# Fitting a nanobody to the charged and aromatic surface of ArdA

A site that mixes opposite charges with nonpolar side chains poses a double problem. A binder must place a partner within reach of each charge while covering the hydrophobic surface, all without stranding its own polar groups away from water. This site on the antirestriction protein ArdA, from Eubacteriales, presents an aspartate, an arginine, several histidines and a set of aliphatic and aromatic residues.

Target sequence: MDAESNDYRITEMELPFAEEVDEDTTVDRLNDFYYTYESLPADLKEDYGELMCHFTSLEELHQHRHDIIHYSWCKNMADVAKHLLDNDPAFAELDERLARYFDFEAYGQYLDDNGKFIETEHGIYELP

Starting nanobody: EVQLVESGGGLVQAGGSLRLSCVASGITLSSRSLAWYRQPPGNERDWVATIDDDETDYADSVKGRFTVSRDNAKNTLYLQMNSLEPEDTATYYCWDRTLPIWGQGTLVTVSS

This is the structural model for those sequences.
């Protein structure tokens, strides 16, 4: 019942503007929405639901579609931290004995605290 | 180790043409979503064009003048730039936001 109630509530919430919408307006809005959605990169479409929690509209997501980084192989922020530091020249210059004991989990937590990262079943996104 | 290396930049007169190349090593470019970005002097990087599989998309400012393409046999991404304007002056980078790595870039200067 809750899942059906949620479905009905989502539909009913979109209907509250029905008095401002006629048949032509509704069709045009759905076509615009579909066109914009279909123009998103494939990975952003696959994670659309979770990404939209962080944008005010599909248009805003679409505006940033090329600025969203996708760490598709990363399962957690420690993976992201390692990737970023492996590609950081300053980290590459660390004595390997010190680098061997580097705490990527702690740095990953720092990144997560100071950035916009979301975890999905298809990796981690970094939002602008 | 994955590397992206841009080349083909240089000085060109307004109205001229250049073709940029981005050669990848350590990764196969086929079937990936690849992009060109540019960074004008003193400004942030701006998106220019994307090729996703065989579908292409362009920034409004370059639409009709620039063409992105890929040669899978050479593992190379191309940007053909025609009708160049002084505002196209920038360092051009190839980019895969899902890797993600940047190359070192190739400078394009368009003189009036």
């Amino acid at each position: 019942m809750d899942a059906e109630s949620n479905d009905y509530r989502i539909t009913e919430m979109e209907l509250p503007f029905a008095e401002e919408v006629d048949e032509d307006t509704t069709v045009d809005r759905l076509n615009d929405f579909y066109y914009t959605y279909e123009s998103l990169p494939a990975d952003l479409k696959e994670d659309y639901g979770e990404l939209m929690c962080h944008f005010t509209s599909l248009e805003e997501l679409h505006q940033h579609r090329h600025d969203i980084i996708h760490y598709s192989w990363c399962k957690n922020m420690a993976d992201v931290a390692k990737h970023l530091l492996d590609n950081d020249p300053a980290f590459a210059e660390l004595d390997e004995r010190l680098a061997r004991y580097f705490d990527f989990e702690a740095y990953g937590q720092y990144l997560d605290d100071n950035g916009k990262f979301i975890e999905t079943e298809h990796g981690i996104y970094e939002l602008p | 180790e994955v590397q992206l290396v841009e080349s083909g930049g240089g000085l060109v007169q307004a109205g001229g043409s250049l073709r940029l190349s981005c050669v990848a090593s350590g990764i196969t470019l086929s079937s990936r979503s690849l992009a060109w970005y540019r960074q004008p002097p003193g400004n942030e990087r701006d998106w220019v064009a994307t090729i996703d599989d065989d579908e292409t998309d362009y920034a409004d400012s370059v639409k009709g003048r620039f063409t992105v393409s890929r040669d899978n046999a050479k593992n190379t991404l191309y940007l053909q730039m025609n009708s160049l304007e002084p505002e196209d002056t920038a360092t051009y980078y190839c980019w895969d936001r899902t890797l993600p790595i940047w190359g070192q870039g190739t400078l394009v200067t368009v003189s009036s």

Every structure and change in binding here was computed, not measured. Residues are numbered sequentially along each chain, without an antibody numbering scheme.

In the starting model, the nanobody's CDR3 loop supplied much of the interface through W95, R97, L99 and P100. Its framework residues Y37 and W47 met target H66, as did T50 in CDR2, while binder D57 paired with target R65.

## 1. R97V and I101Y

The CDR3 substitutions R97V and I101Y made the modelled interaction far weaker. Binder R97 had formed a salt bridge with target D43, packed against target P41 and L44, and hydrogen-bonded to the target backbone at I68 and H70. Binder I101 had only grazed target N87. The variant could not be placed reliably. Losing arginine's charge and reach was a plausible cause, though the tyrosine may have contributed.

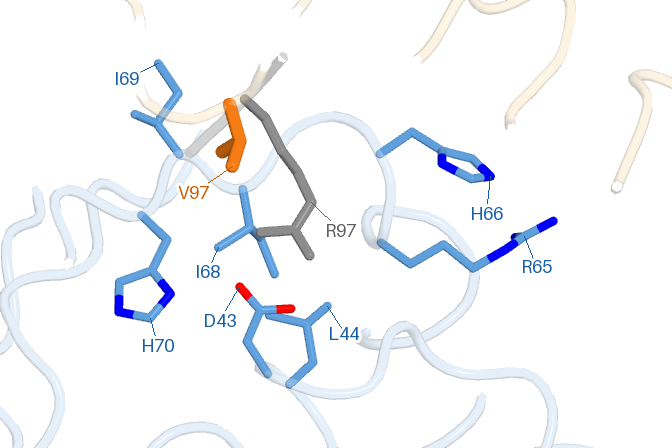
R97V overlaid on the earlier pose, with the old side chain gray, the new one orange and target residues, including D43, L44 and H70, blue. In every panel, a dashed line is a polar contact in that particular model; a bond that most other predictions lack is treated as absent in the text.

## 2. R97Y and P100T

Combining R97Y with P100T gave a much poorer predicted binder, with no dependable pose. Binder P100 had rested against target I69, Y71, W73 and H83. Threonine brought a hydroxyl to that largely nonpolar contact, and tyrosine removed the charge facing target D43, so either could have been responsible.

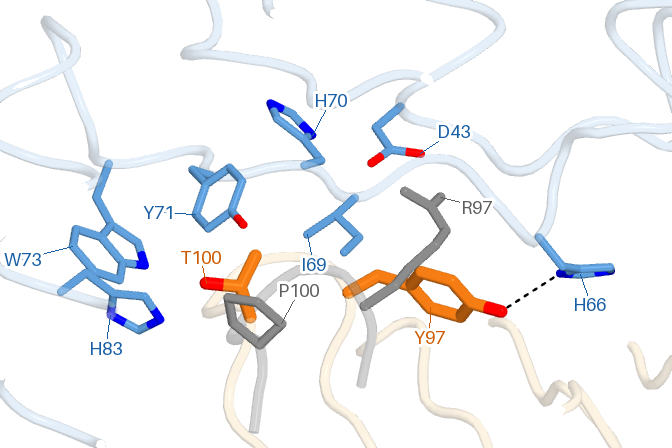
P100T and R97Y with target residues including D43, I69, Y71, W73 and H83.

## 3. E55D and T98N

With E55D in CDR2 and T98N in CDR3, the variant underperformed the starting design in silico. Binder E55 had made no consistent contact, and binder T98 had only brushed target D43, H70, S72 and W73. Those sparse contacts did not explain the loss, and the new pose was uncertain.

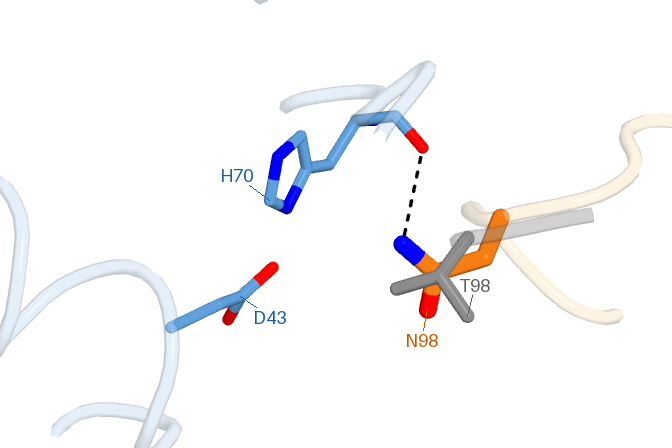
T98N with target D43 and H70.

## 4. R97F

On its own, R97F was predicted to be severely damaging. Phenylalanine offers packing surface but cannot form a salt bridge with target D43 or donate side-chain hydrogen bonds. No reliable pose emerged, suggesting that bulk alone could not replace arginine.

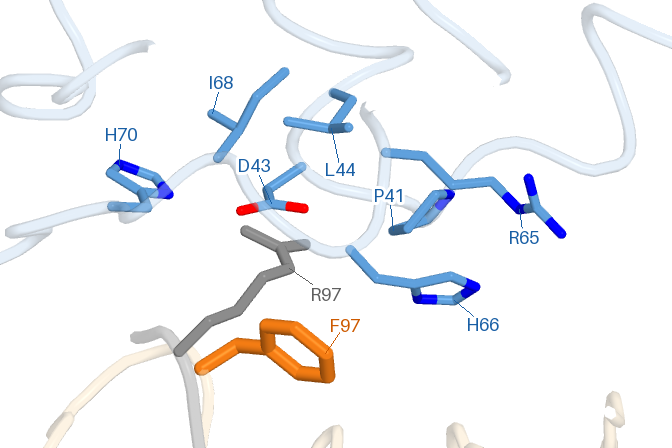
R97F overlaid on the earlier pose, with target residues including P41, D43 and L44.

## 5. D57R and P100E

Together, D57R and P100E were expected to reduce affinity sharply. The first turned the acidic partner of target R65 into a like charge, and the second put a carboxylate where proline had met target I69, Y71 and W73. Repulsion and the cost of burying a charge were both plausible, but there was no trustworthy pose to examine.

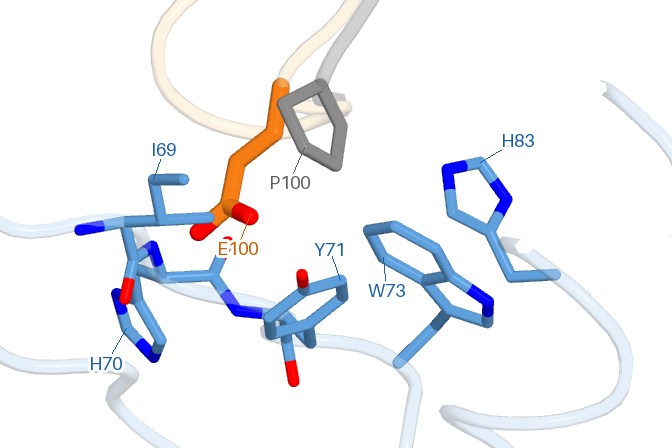
P100E overlaid on the earlier pose, with target I69, H70, Y71, W73 and H83.

## 6. D52K and R97S

The modelled interaction became far weaker with D52K and R97S. Binder D52, in CDR2, had only skimmed target P41, whereas binder R97 had anchored several contacts. The pose was unresolved. Serine probably could not replace the salt bridge to target D43, although the charge reversal in CDR2 may also have mattered.

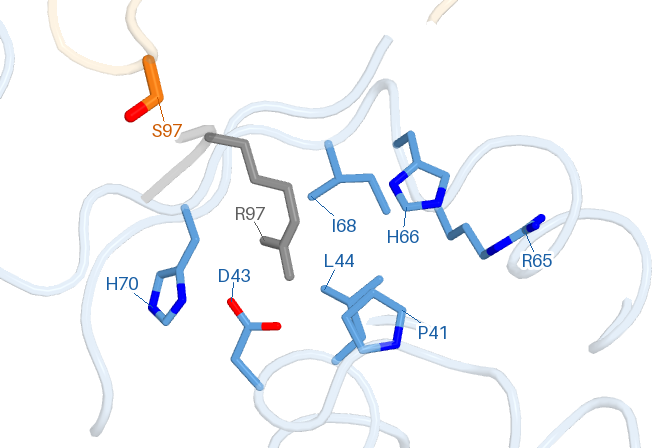
R97S with target residues including P41, D43, L44 and H70.

## 7. T98L

The single substitution T98L produced a far poorer predicted binder that could not be confidently positioned. Threonine's light contacts around target D43 and H70 did not account for so large an effect. Leucine is bigger and lacks a hydroxyl, and it may have disturbed the loop beside binder R97.

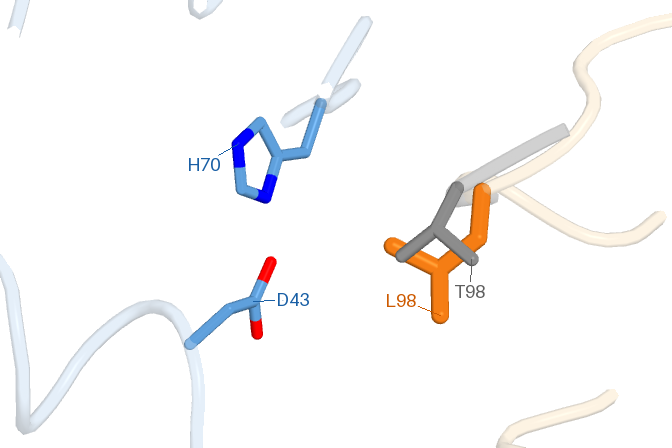
T98L with target D43 and H70.

## 8. T98G

At the same position, T98G underperformed badly in silico, again without a settled pose. Glycine has no side chain, so crowding could not be the common explanation. Asparagine, leucine and glycine all lack threonine's beta branch and hydroxyl, which may have helped shape CDR3.

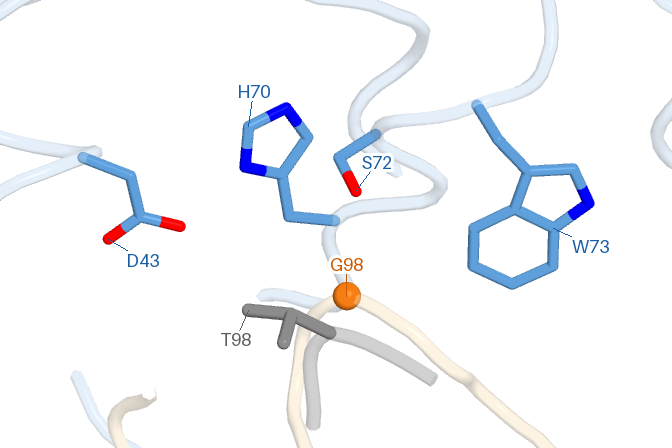
T98G with target D43, H70, S72 and W73.

## 9. T50S and I101S

Introducing T50S and I101S was expected to reduce affinity. Binder T50 had leaned on target H66, and binder I101 had lightly touched target N87. Both serines removed nonpolar surface, but with two changes and an uncertain pose, neither could be singled out.

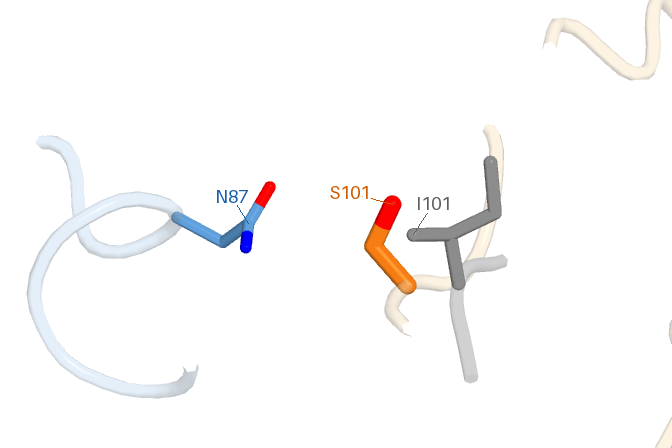
I101S with target N87.

## 10. D52E

Lengthening a CDR2 acid with D52E made the modelled interaction stronger. Aspartate had grazed target P41, and glutamate grazed both P41 and A42. Binder R97 also gained packing against target H66, so a subtle shift in fit may have helped more than the glutamate's own faint contacts. D52E was carried forward in the best design so far.

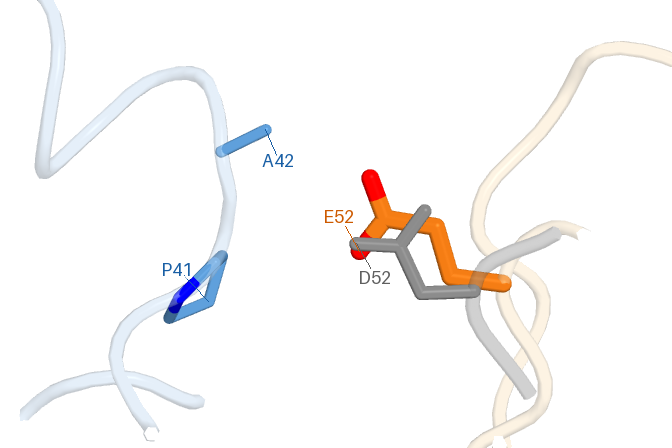
D52E with target P41 and A42.

## 11. I101N

Added to that design, I101N was predicted to be damaging. Binder I101, which now packed against target N87, gave way to a hydrogen bond with the same residue. Binder L99 lost its backbone hydrogen bond to target H83, and binder P100 lost its packing with target I69. The new bond apparently did not repay those losses.

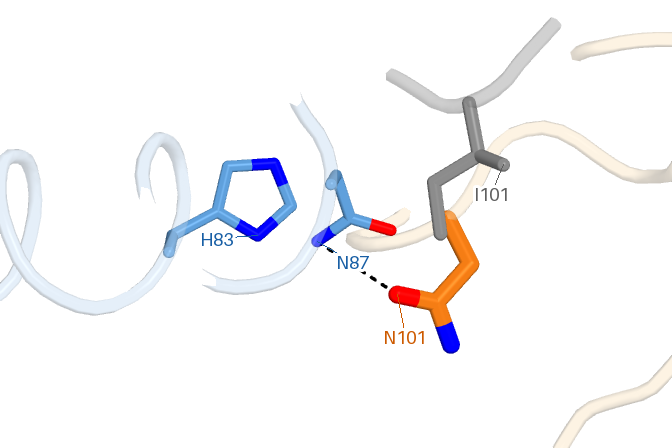
I101N with target H83 and N87.

## 12. D57N and L99N

The variant carrying D57N and L99N underperformed the best design so far in silico. Neutralizing binder D57 reduced its salt bridge with target R65 to a hydrogen bond. Binder N99 lay against target W73 but lacked leucine's backbone bond to target H83. Elsewhere, packing was gained at target P41 and H83 and lost at target I68. The missing charge pair may have mattered, but it was not isolated.

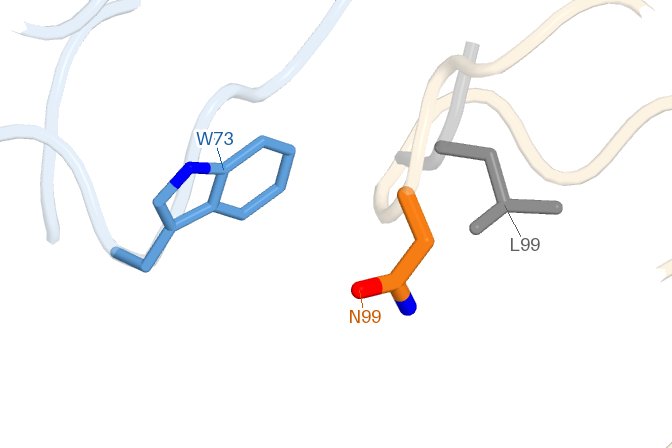
L99N with target W73.

## 13. D57E and P100V

Pairing D57E with P100V was expected to enhance affinity greatly. The longer binder E57 kept the salt bridge to target R65 and, in this model, added a hydrogen bond to target H66. Binder P100 had covered target I69 and Y71 in the best design so far. Valine also reached target W73 and H83, with a backbone hydrogen bond to the latter.

Some packing by binder W95 and R97 was lost. Extra reach for the acid and a branched hydrophobic group against the rings could each have outweighed that, and both substitutions were kept.

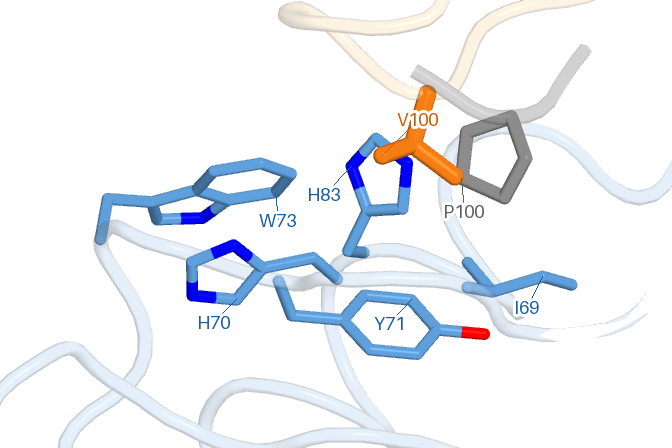
P100V with target I69, H70, Y71, W73 and H83.

## 14. L29I and R32H

In CDR1, L29I and R32H yielded a better predicted binder. Neither position touched the target consistently before or after, so the contacts offered no explanation. An indirect effect on loop shape was possible. The pair became part of the best design so far.

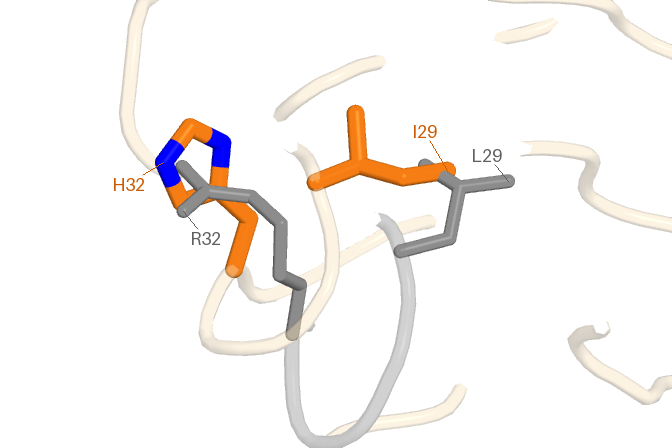
L29I and R32H, with no target residue near enough to be drawn.

## 15. L99T

The CDR3 substitution L99T was predicted to be tolerated, leaving binding about the same. Both residues hydrogen-bonded to target H83 through the binder backbone, which probably explained why this side-chain swap mattered little. Leucine was retained.

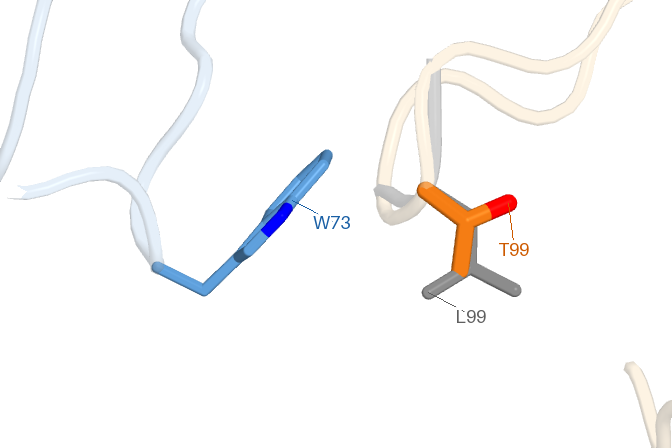
L99T with target W73.

## 16. E57H and I101N

With E57H and I101N, the modelled interaction grew much weaker. Histidine lost the salt bridge to target R65 and found no steady replacement. Binder N101 only brushed target N87, where isoleucine had also brushed target H83. The backbone bond from binder L99 to target H83 vanished, as it had with I101N alone, so both substitutions probably contributed.

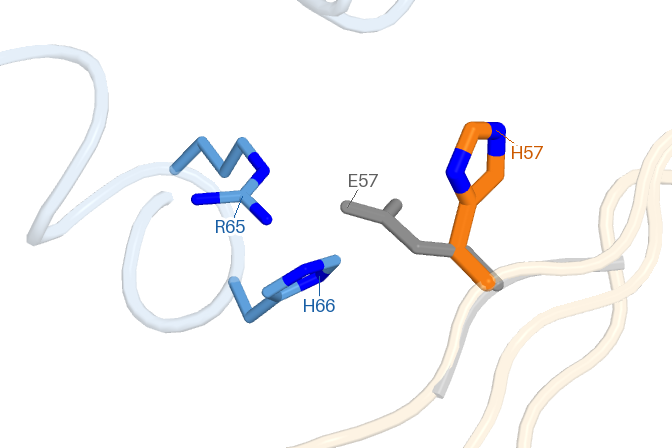
E57H with target R65 and H66.

## 17. E57D and V100P

Restoring two starting residues through E57D and V100P gave a poorer predicted binder. The shorter acid scarcely reached target R65, and proline missed target W73 while keeping valine's other contacts. Binder L99 lost its bond to target H83, although binder I101 gained packing with target N87. This supported the glutamate and valine as a pair without separating their effects.

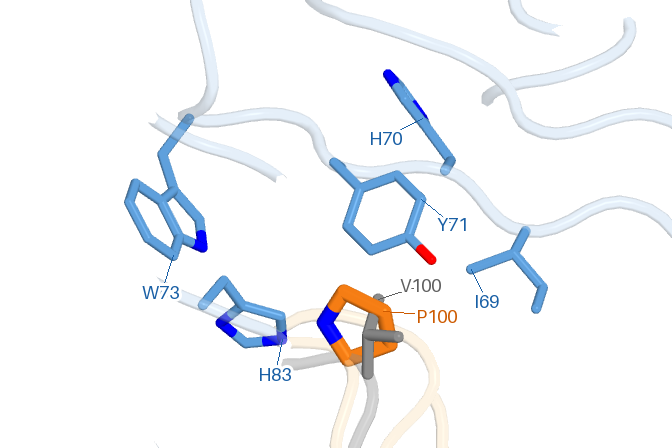
V100P with target I69, H70, Y71, W73 and H83.

## 18. R97K

Exchanging one basic residue for another, R97K was expected to reduce affinity. Lysine preserved the salt bridge with target D43 but lost the packing against target P41. Charge seemed to be only part of the requirement, with arginine's broad, flat guanidinium group perhaps fitting more closely.

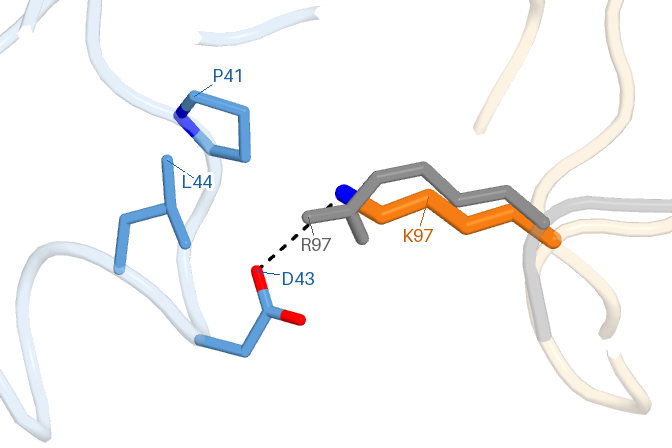
R97K with target P41, D43 and L44.

## 19. R97D

Reversing that charge with R97D was predicted to be highly damaging. Aspartate held neither target D43 nor P41, and binder V100 lost its packing with target I69, though binder I101 settled against target N87. A short acid facing another acid was probably repelled.

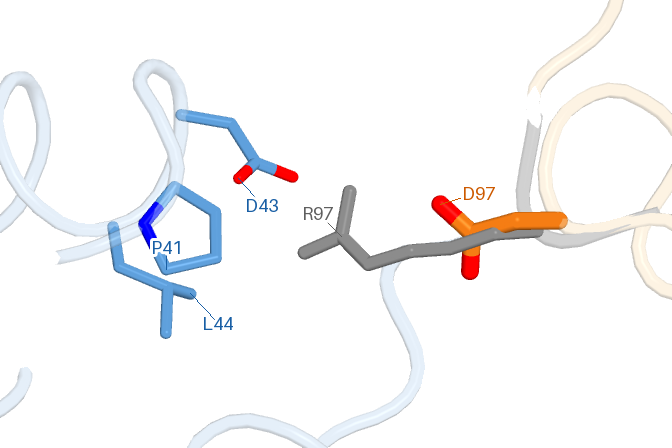
R97D with target P41, D43 and L44.

## What ArdA wants from a binder

The best design overall was variant 14, carrying L29I, R32H, D52E, D57E and P100V. It was a far better predicted binder than the starting nanobody, with a confidently modelled interface.

Final sequence: EVQLVESGGGLVQAGGSLRLSCVASGITISSHSLAWYRQPPGNERDWVATIEDDETEYADSVKGRFTVSRDNAKNTLYLQMNSLEPEDTATYYCWDRTLVIWGQGTLVTVSS

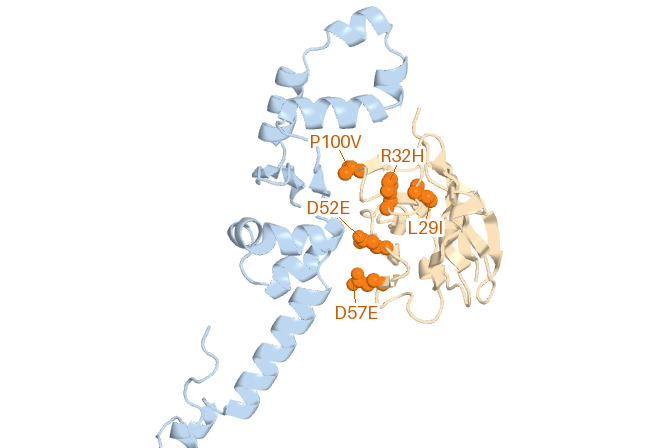
The whole final complex, with the target pale blue, the binder pale orange and side chains that differ from the start as orange spheres.

The predictions favor two salt bridges and a compact hydrophobic contact. Binder position 97 calls for arginine against target D43 and P41, and even lysine fell short. Position 57 suits an acid facing target R65, and position 100 a small nonpolar side chain against target I69, Y71, W73 and H83. Glutamate and valine did best there as a pair. Around them, binder Y37 and W47 held target H66, binder W95 met target I69, and the backbone of binder residue 99, whether leucine or threonine, bonded to target H83.

Away from those main contacts, the models favor glutamate at binder position 52, threonine at 98, isoleucine at 101, and I29 together with H32. They argue against removing or reversing the binder's charge in either salt bridge, and against assuming that a lightly contacting residue is free to change. Polar residues at binder position 100 also look risky, although they were tried only alongside other substitutions.